Fitting a minibinder to LsrR

Oily side chains and polar backbone groups make different demands on a binding partner. The former readily shed water, while the latter are costly to bury unless they find new hydrogen bonds. Our site on LsrR, a transcriptional regulator from Bacillota, presents both, on strands flanked by helices and loops.

The target, possibly a single domain of the protein: MESLYDTNDARQAEWTKNVAGEVCTHFFDAEGKVVTPPFRDRIIAISLEDYMKIPVRIGVAGSLEKKDAIRAALKGGYVNVLITDLQTAKELL

The 73-residue starting binder: MSNATYVGQFVLEDGTPVFIFKDGDTPRLVVADADAEEIDEETARPATERTRREAARAVKRRYGDAAPIADIN

Folding the sequences together gives this model.
């Protein structure tokens, strides 16, 4: 059965089950823990280590649908300044 | 809100105020004036993607060009 082949796409789909959000190509779960994609060819991007060394990291989100992703990003420390609309900010408090 | 530090504010293109706070050295955001009974849901509107990007640029000018700005997805 074609769906039983464990291609890179199938493994990518499995790893996303726990993903709560993403910032700068870095994925995390609802507890803010990093989720590493199973990319065979790494896309060149800033490493998480280098990103986290930057003292101010600004996140932008403006939809109530993103509430859980925003919470996870804040919990994991991936952003420490949030730009959002007032209604979304009130739901995060 | 004894540890909150006011870091700035701006008004989005549609007139929506966005208040930026840091809670001491903690990376959590305290949004809006903590004393604000003035913030109500009738005047709060979702910012457009354009106006949120303008707000992010204003915050970046305050914190320096090195501060990355990213969408949360």
């Amino acid at each position: 059965m074609e769906s039983l082949y464990d291609t890179n796409d199938a493994r990518q789909a499995e790893w996303t089950k726990n993903v709560a959000g993403e910032v700068c190509t870095h994925f995390f779960d609802a507890e803010g823990k990093v989720v590493t994609p199973p990319f065979r060819d790494r896309i060149i991007a800033i490493s998480l280590e280098d990103y986290m060394k930057i003292p101010v990291r600004i996140g932008v989100a403006g939809s109530l649908e993103k509430k859980d992703a925003i919470r996870a990003a804040l919990k994991g420390g991936y952003v420490n300044v949030l730009i959002t609309d007032l209604q979304t900010a009130k739901e995060l408090l | 809100m004894s540890n909150a530090t006011y870091v700035g504010q701006f008004v989005l293109e549609d007139g929506t105020p966005v208040f930026i706070f840091k809670d001491g050295d903690t990376p959590r955001l305290v949004v809006a004036d903590a004393d604000a009974e003035e913030i109500d849901e009738e005047t709060a509107r979702p910012a457009t993607e354009r106006t949120r990007r303008e707000a992010a640029r204003a915050v970046k000018r305050r914190y320096g060009d090195a501060a990355p700005i990213a969408d949360i997805n």

All structures and verdicts here are predictions, untested by experiment. Each candidate is compared with the parent sequence, the best design so far. Substitutions are always in the binder, and target residues are marked as such.

What happens with L29->V/D40->F/I69->N? L29, in the third strand, rests on target L82, and I69, in the fourth, on target I58. Loop residue D40 has no lasting contact.

Result: The candidate is disfavored by the calculation and has no reliable pose. Trimming or polarizing hydrophobic contacts may be the cost, but the substitutions cannot be separated.

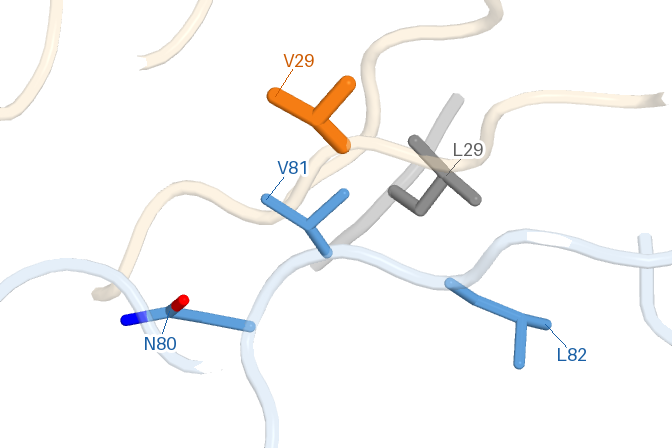
L29->V near target N80, V81 and L82, with the old side chain gray, the new one orange and target residues blue. These views use one predicted model apiece and draw its polar contacts as dashes; the discussion ignores those that don't recur across predictions.

How does F10->Y/R45->K/A67->V fare? Strand residues F10 and A67 lie against target I83 and V56 respectively, while loop residue R45 has no regular partner.

Result: It scores about level with the parent sequence. The pose is too uncertain to interpret.

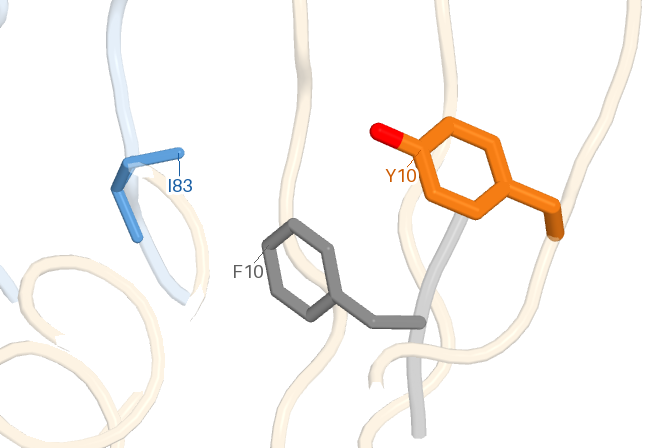
F10->Y near target I83, with the candidate overlaid on the earlier pose.

What does I20->R do? I20 sits in the second strand, without a persistent target contact.

Result: The substitution is predicted to be harmless. R20 also stays off the target. Binder F21 now meets target L93, and binder R28 hydrogen-bonds to the backbone of target L74 and V79, without evident benefit.

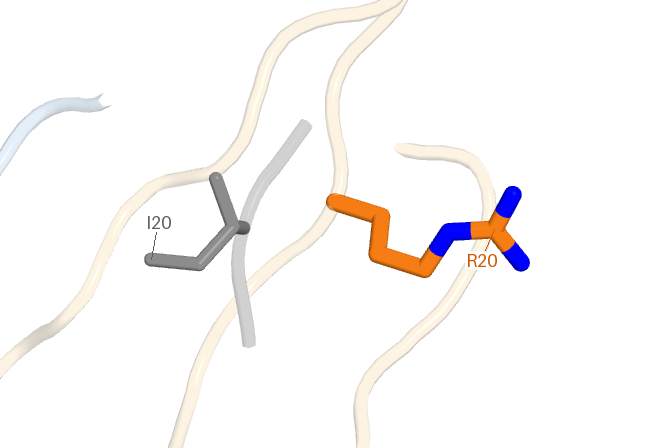
I20->R, with the old binder overlaid on the new pose and no target residue close enough to draw.

What about P27->I? This third-strand proline leans on target N80.

Result: A predicted gain makes this the parent sequence. I27 forms backbone hydrogen bonds with target N80 and L82, and binder N73 gains a hydrogen bond to target K66. Proline lacks an amide hydrogen, so replacing it probably lets the strand pair with the target's, helped by isoleucine's preference for strands.

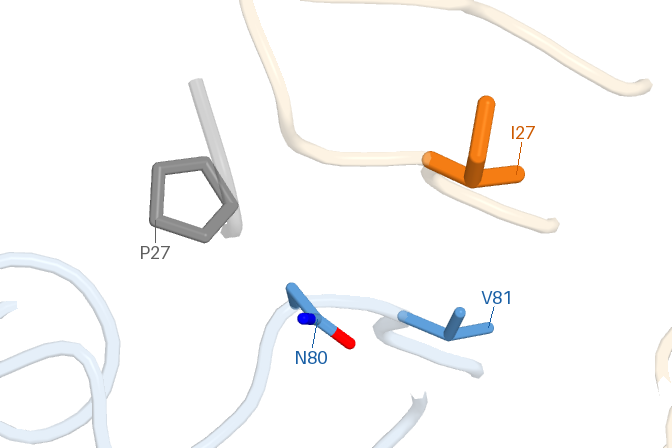
P27->I near target N80 and V81, with the old binder overlaid on the new pose.

Where does R52->L/A66->D/P68->L lead? Helix residue R52 contacts target V60, G62, I83 and T84, and loop residue A66 grazes target I54. P68, in the fourth strand, contacts target Y51, I54 and R57 and pairs with the backbone of target I58.

Result: The candidate scores far above the parent sequence and replaces it. L68 keeps target Y51, I54 and I58 and adds a backbone bond to target V56. D66 also pairs with that valine and rests on target P55, while L52 retains target I83 and T84. Longer strand pairing and one less charge beside a greasy surface are plausible reasons, though neither is isolated.

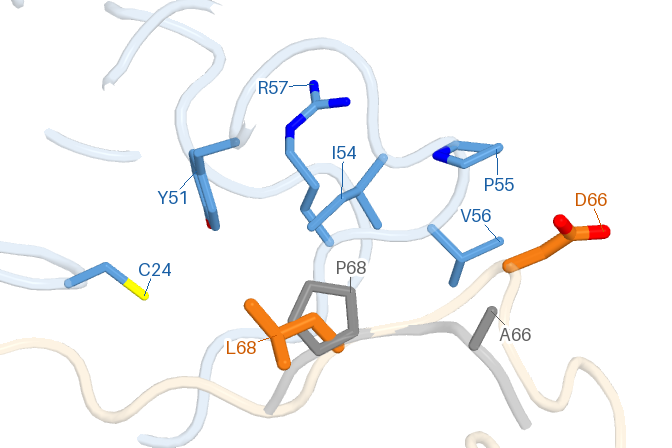
P68->L and A66->D near target Y51, I54, P55 and V56.

What follows from I27->P/D66->A/L68->P? I27 pairs with target N80 and L82, D66 with target V56, and L68 with target V56 and I58.

Result: The calculation strongly disfavors this return to starting residues. The pose shifts, P27 disengages and the bonds to target V56 vanish. L52 remains, so it apparently cannot support the interface alone.

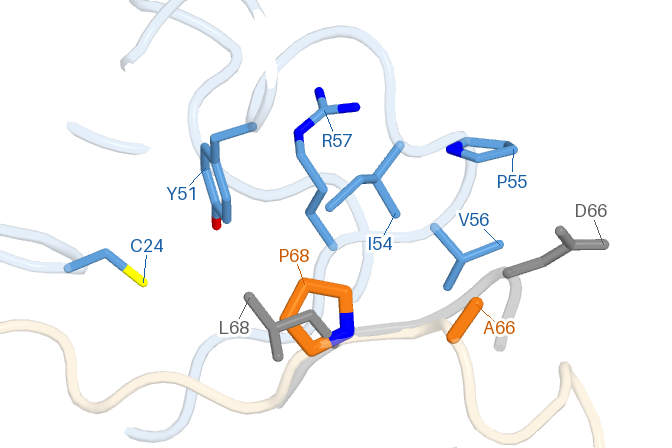
L68->P and D66->A near target Y51, I54, P55 and V56.

How does V31->A/D66->N/L68->F compare? Third-strand V31 pairs with target T84, D66 rests on target P55, and L68 on target Y51 and I54.

Result: It is expected to reduce affinity. N66 and F68 preserve their backbone bonds, and F68 even reaches target C24. However, the pose moves, A31 lets go and binder I27 loses target N80, suggesting trouble along the third strand.

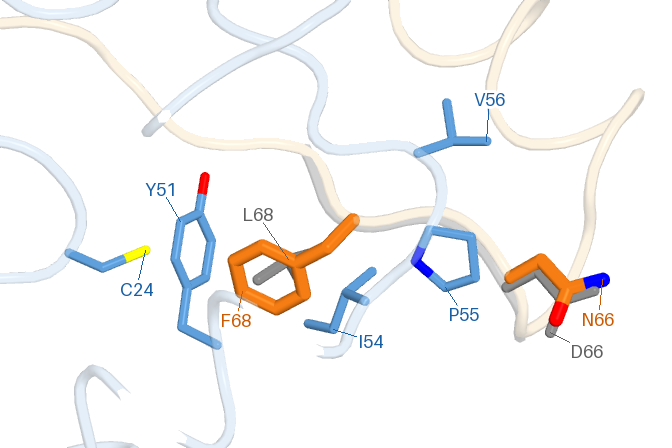
L68->F and D66->N near target C24, Y51, I54 and V56.

What comes of I20->L/L29->A/I39->L? Neither I20 nor loop residue I39 holds a target contact. L29 now pairs with target L82 and T84 and presses on target I83.

Result: The combination is predicted to be helpful and is carried forward. A29 keeps the pairing, L39 reaches target L86, and L20 stays clear. Binder I27, A44 and A47 gain contacts with target V81, L86 and D85 respectively. A smaller residue at 29 may let its surroundings settle closer, but L39 could contribute as much.

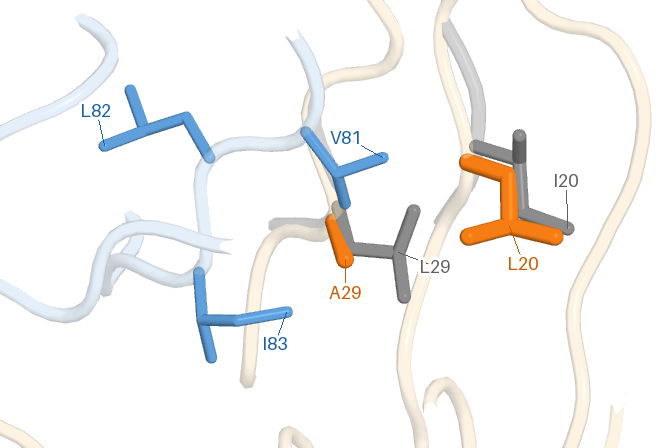
L29->A and I20->L, with target V81, L82 and I83.

And A29->G/V31->A/D71->E? A29 pairs with target L82 and T84, and V31 with target T84. Fourth-strand D71 only brushes target E22, V23 and V60.

Result: The predicted loss is large. E71 makes a salt bridge with target K66, but G29 and A31 both detach. Glycine's flexibility and the loss of a strand-forming valine probably outweigh the charge pair.

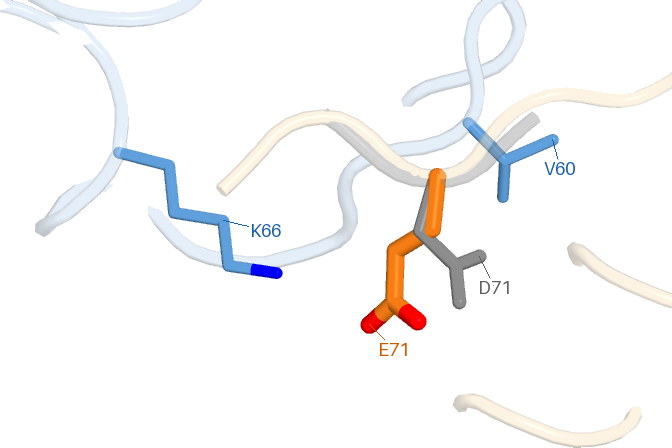
D71->E near target V60 and K66.

What is the effect of Y6->F/A32->T/T43->D? Y6 is in the first strand and the others in loops, all without sustained target contacts.

Result: The prediction is essentially unchanged. The replacements also stay out of the interface, which likely explains the tolerance.

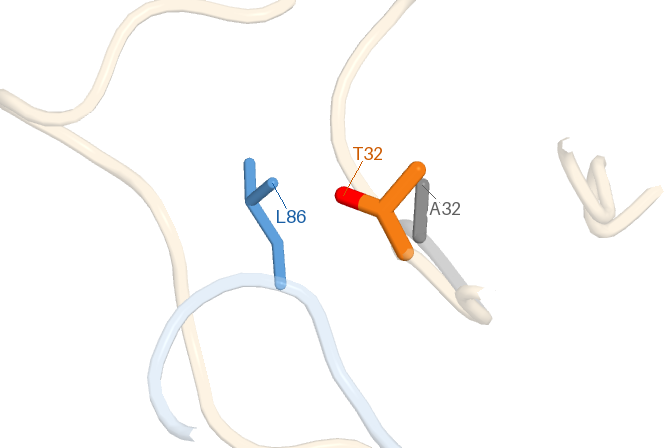
A32->T near target L86.

How about I27->A/A29->K/A56->G? I27 and A29 pair along target N80 to T84, and I27 also covers target V81. Helix residue A56 lightly touches target I58, V60 and I83.

Result: It scores far below the parent sequence. The binder shifts, A27 loses contact and K29 merely skims target N80. Alanine has an amide hydrogen, so that alone seems insufficient at 27, although the bulky lysine or a glycine-weakened helix could be responsible.

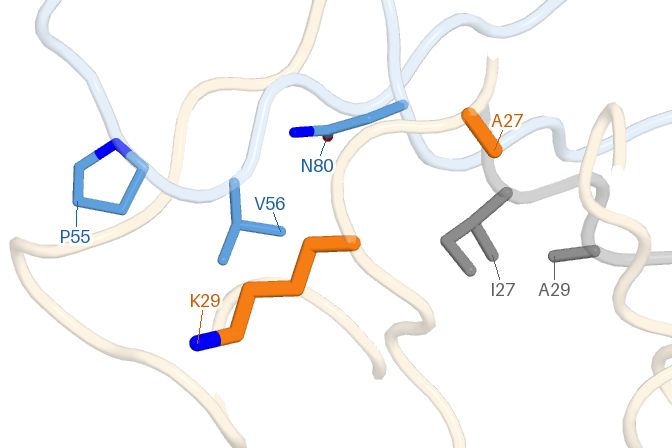
I27->A and A29->K with target P55, V56 and N80, the old binder overlaid on the new pose.

What does D25->G/A47->N/L68->A bring? In the loops, D25 grazes target N80 and the backbone of A47 bonds to target D85. L68 lies against target Y51 and I54.

Result: It is predicted to be very harmful. G25 still grazes its partner, N47 loses its own, and binder A44 leaves target L86. A68 keeps its backbone bonds but no longer reaches target Y51, hinting that side-chain bulk matters here too.

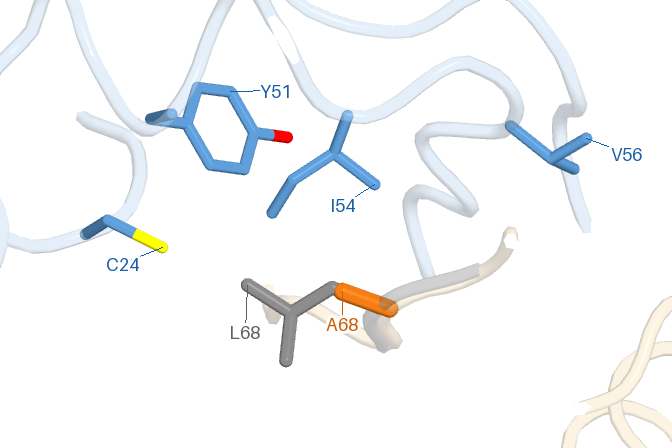
L68->A near target C24, Y51, I54 and V56.

What happens with Y63->L? This helix tyrosine rests on target V56.

Result: The calculation rates it about equal. Leucine covers the same valine, so the ring appears optional. Binder V59 and D66 lose target contacts, suggesting that these are not essential either.

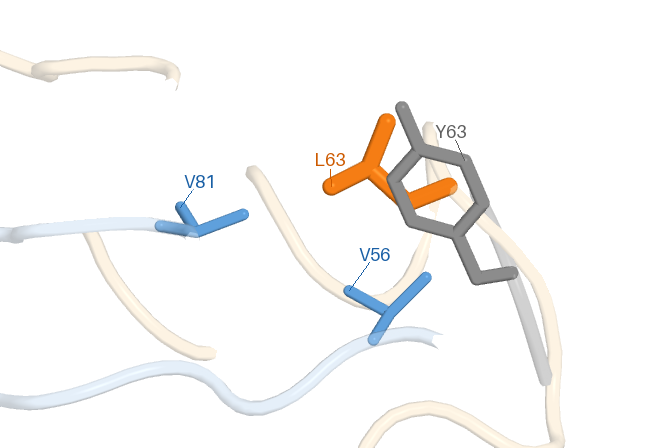
Y63->L near target V56 and V81.

How does I27->T/A29->L/A70->P fare? I27 and A29 pair along target N80 to T84, and fourth-strand A70 pairs with target I58 and V60.

Result: It is expected to reduce affinity sharply. P70 touches target V23 but forfeits the backbone bonds, as fits a residue with no amide hydrogen. T27 loses its bond to target L82, and L29 contacts target L82 and I83 without pairing. Damage to both strands is the likely cause.

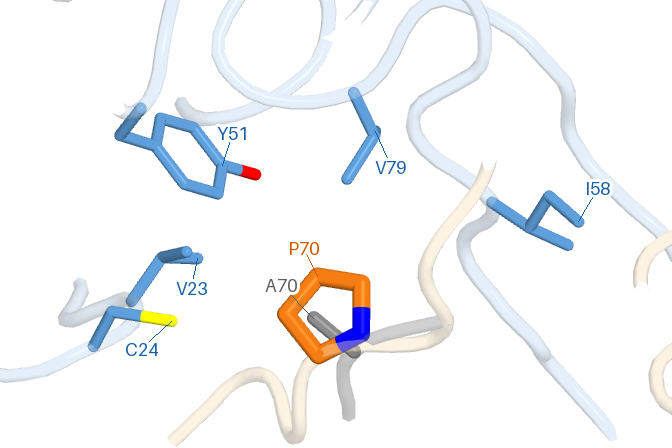
A70->P near target V23, C24 and I58.

What about A44->H/A47->Y/I69->Y? Loop residues A44 and A47 meet target L86 and D85 respectively, and I69 lies on target I58.

Result: The candidate scores below the parent sequence. Y69 spans target I58 and V60, but H44 and Y47 lose contact, perhaps because rings are too large for this loop to sit close.

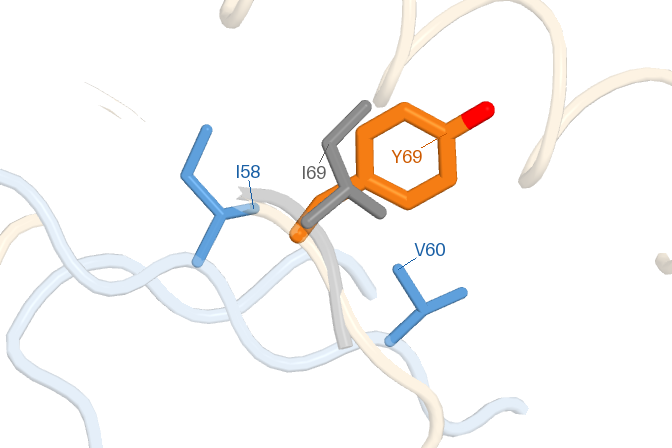
I69->Y near target I58 and V60.

What does T43->D do alone? The loop threonine has no stable target partner.

Result: It is predicted to be neutral. D43 finds no partner either, so its charge presumably faces water.

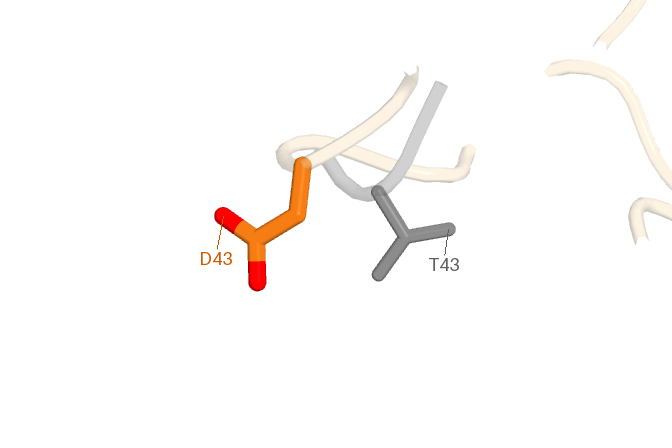
T43->D, with no target residue near enough to draw.

Where does A29->V/A56->L/A70->K lead? A29 pairs with target L82 and T84, A70 with target I58 and V60, and A56 brushes target I58, V60 and I83.

Result: It is strongly disfavored, and no dependable pose emerges. Enlarging these alanines may crowd the interface, but there are no contacts to confirm this.

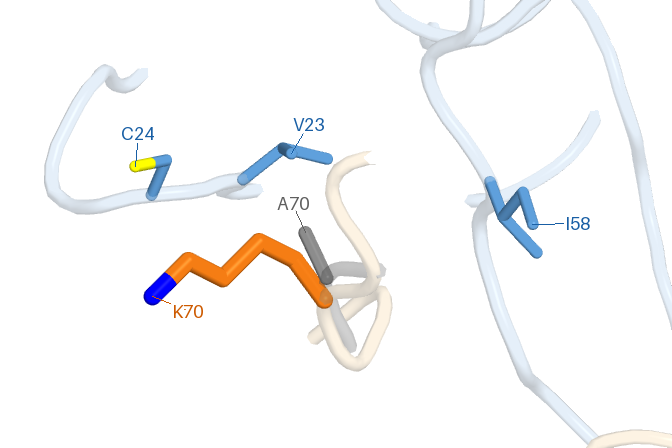
A70->K near target V23, C24 and I58.

The best design therefore carries I20->L/P27->I/L29->A/I39->L/R52->L/A66->D/P68->L. It scores far above the start, with a confidently predicted interface.

Its sequence: MSNATYVGQFVLEDGTPVFLFKDGDTIRAVVADADAEELDEETARPATERTLREAARAVKRRYGDDALIADIN

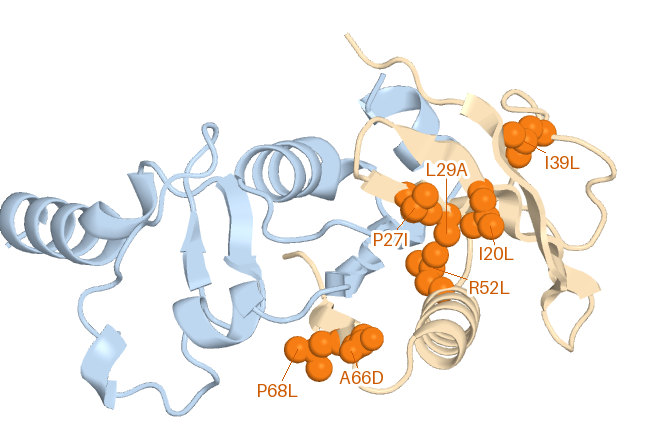
The final complex, with the target pale blue, the binder pale orange and substituted side chains as orange spheres.

For this target, the predictions favor backbone pairing along two stretches: binder 27, 29 and 31 with target N80 to T84, and binder 66, 68 and 70 with target V56 to V60. The preferred side chains are strand-forming isoleucine at 27 and valine at 31, alanine at 29 and 70, and leucine at 68 against target Y51 and I54. Only the isoleucine's benefit was isolated.

Around these, the favored design has hydrophobic residues at binder 39, 52, 63 and 69, and small ones at 44 and 47 beside target L86 and D85. Binder I72, never varied, nestles among target V23, A69, I70 and A73. Binder 20 and 43 tolerate charge. The predictions argue against proline or glycine at the pairing positions, against crowding the interface alanines, and against accepting a new side-chain contact at the price of backbone pairing.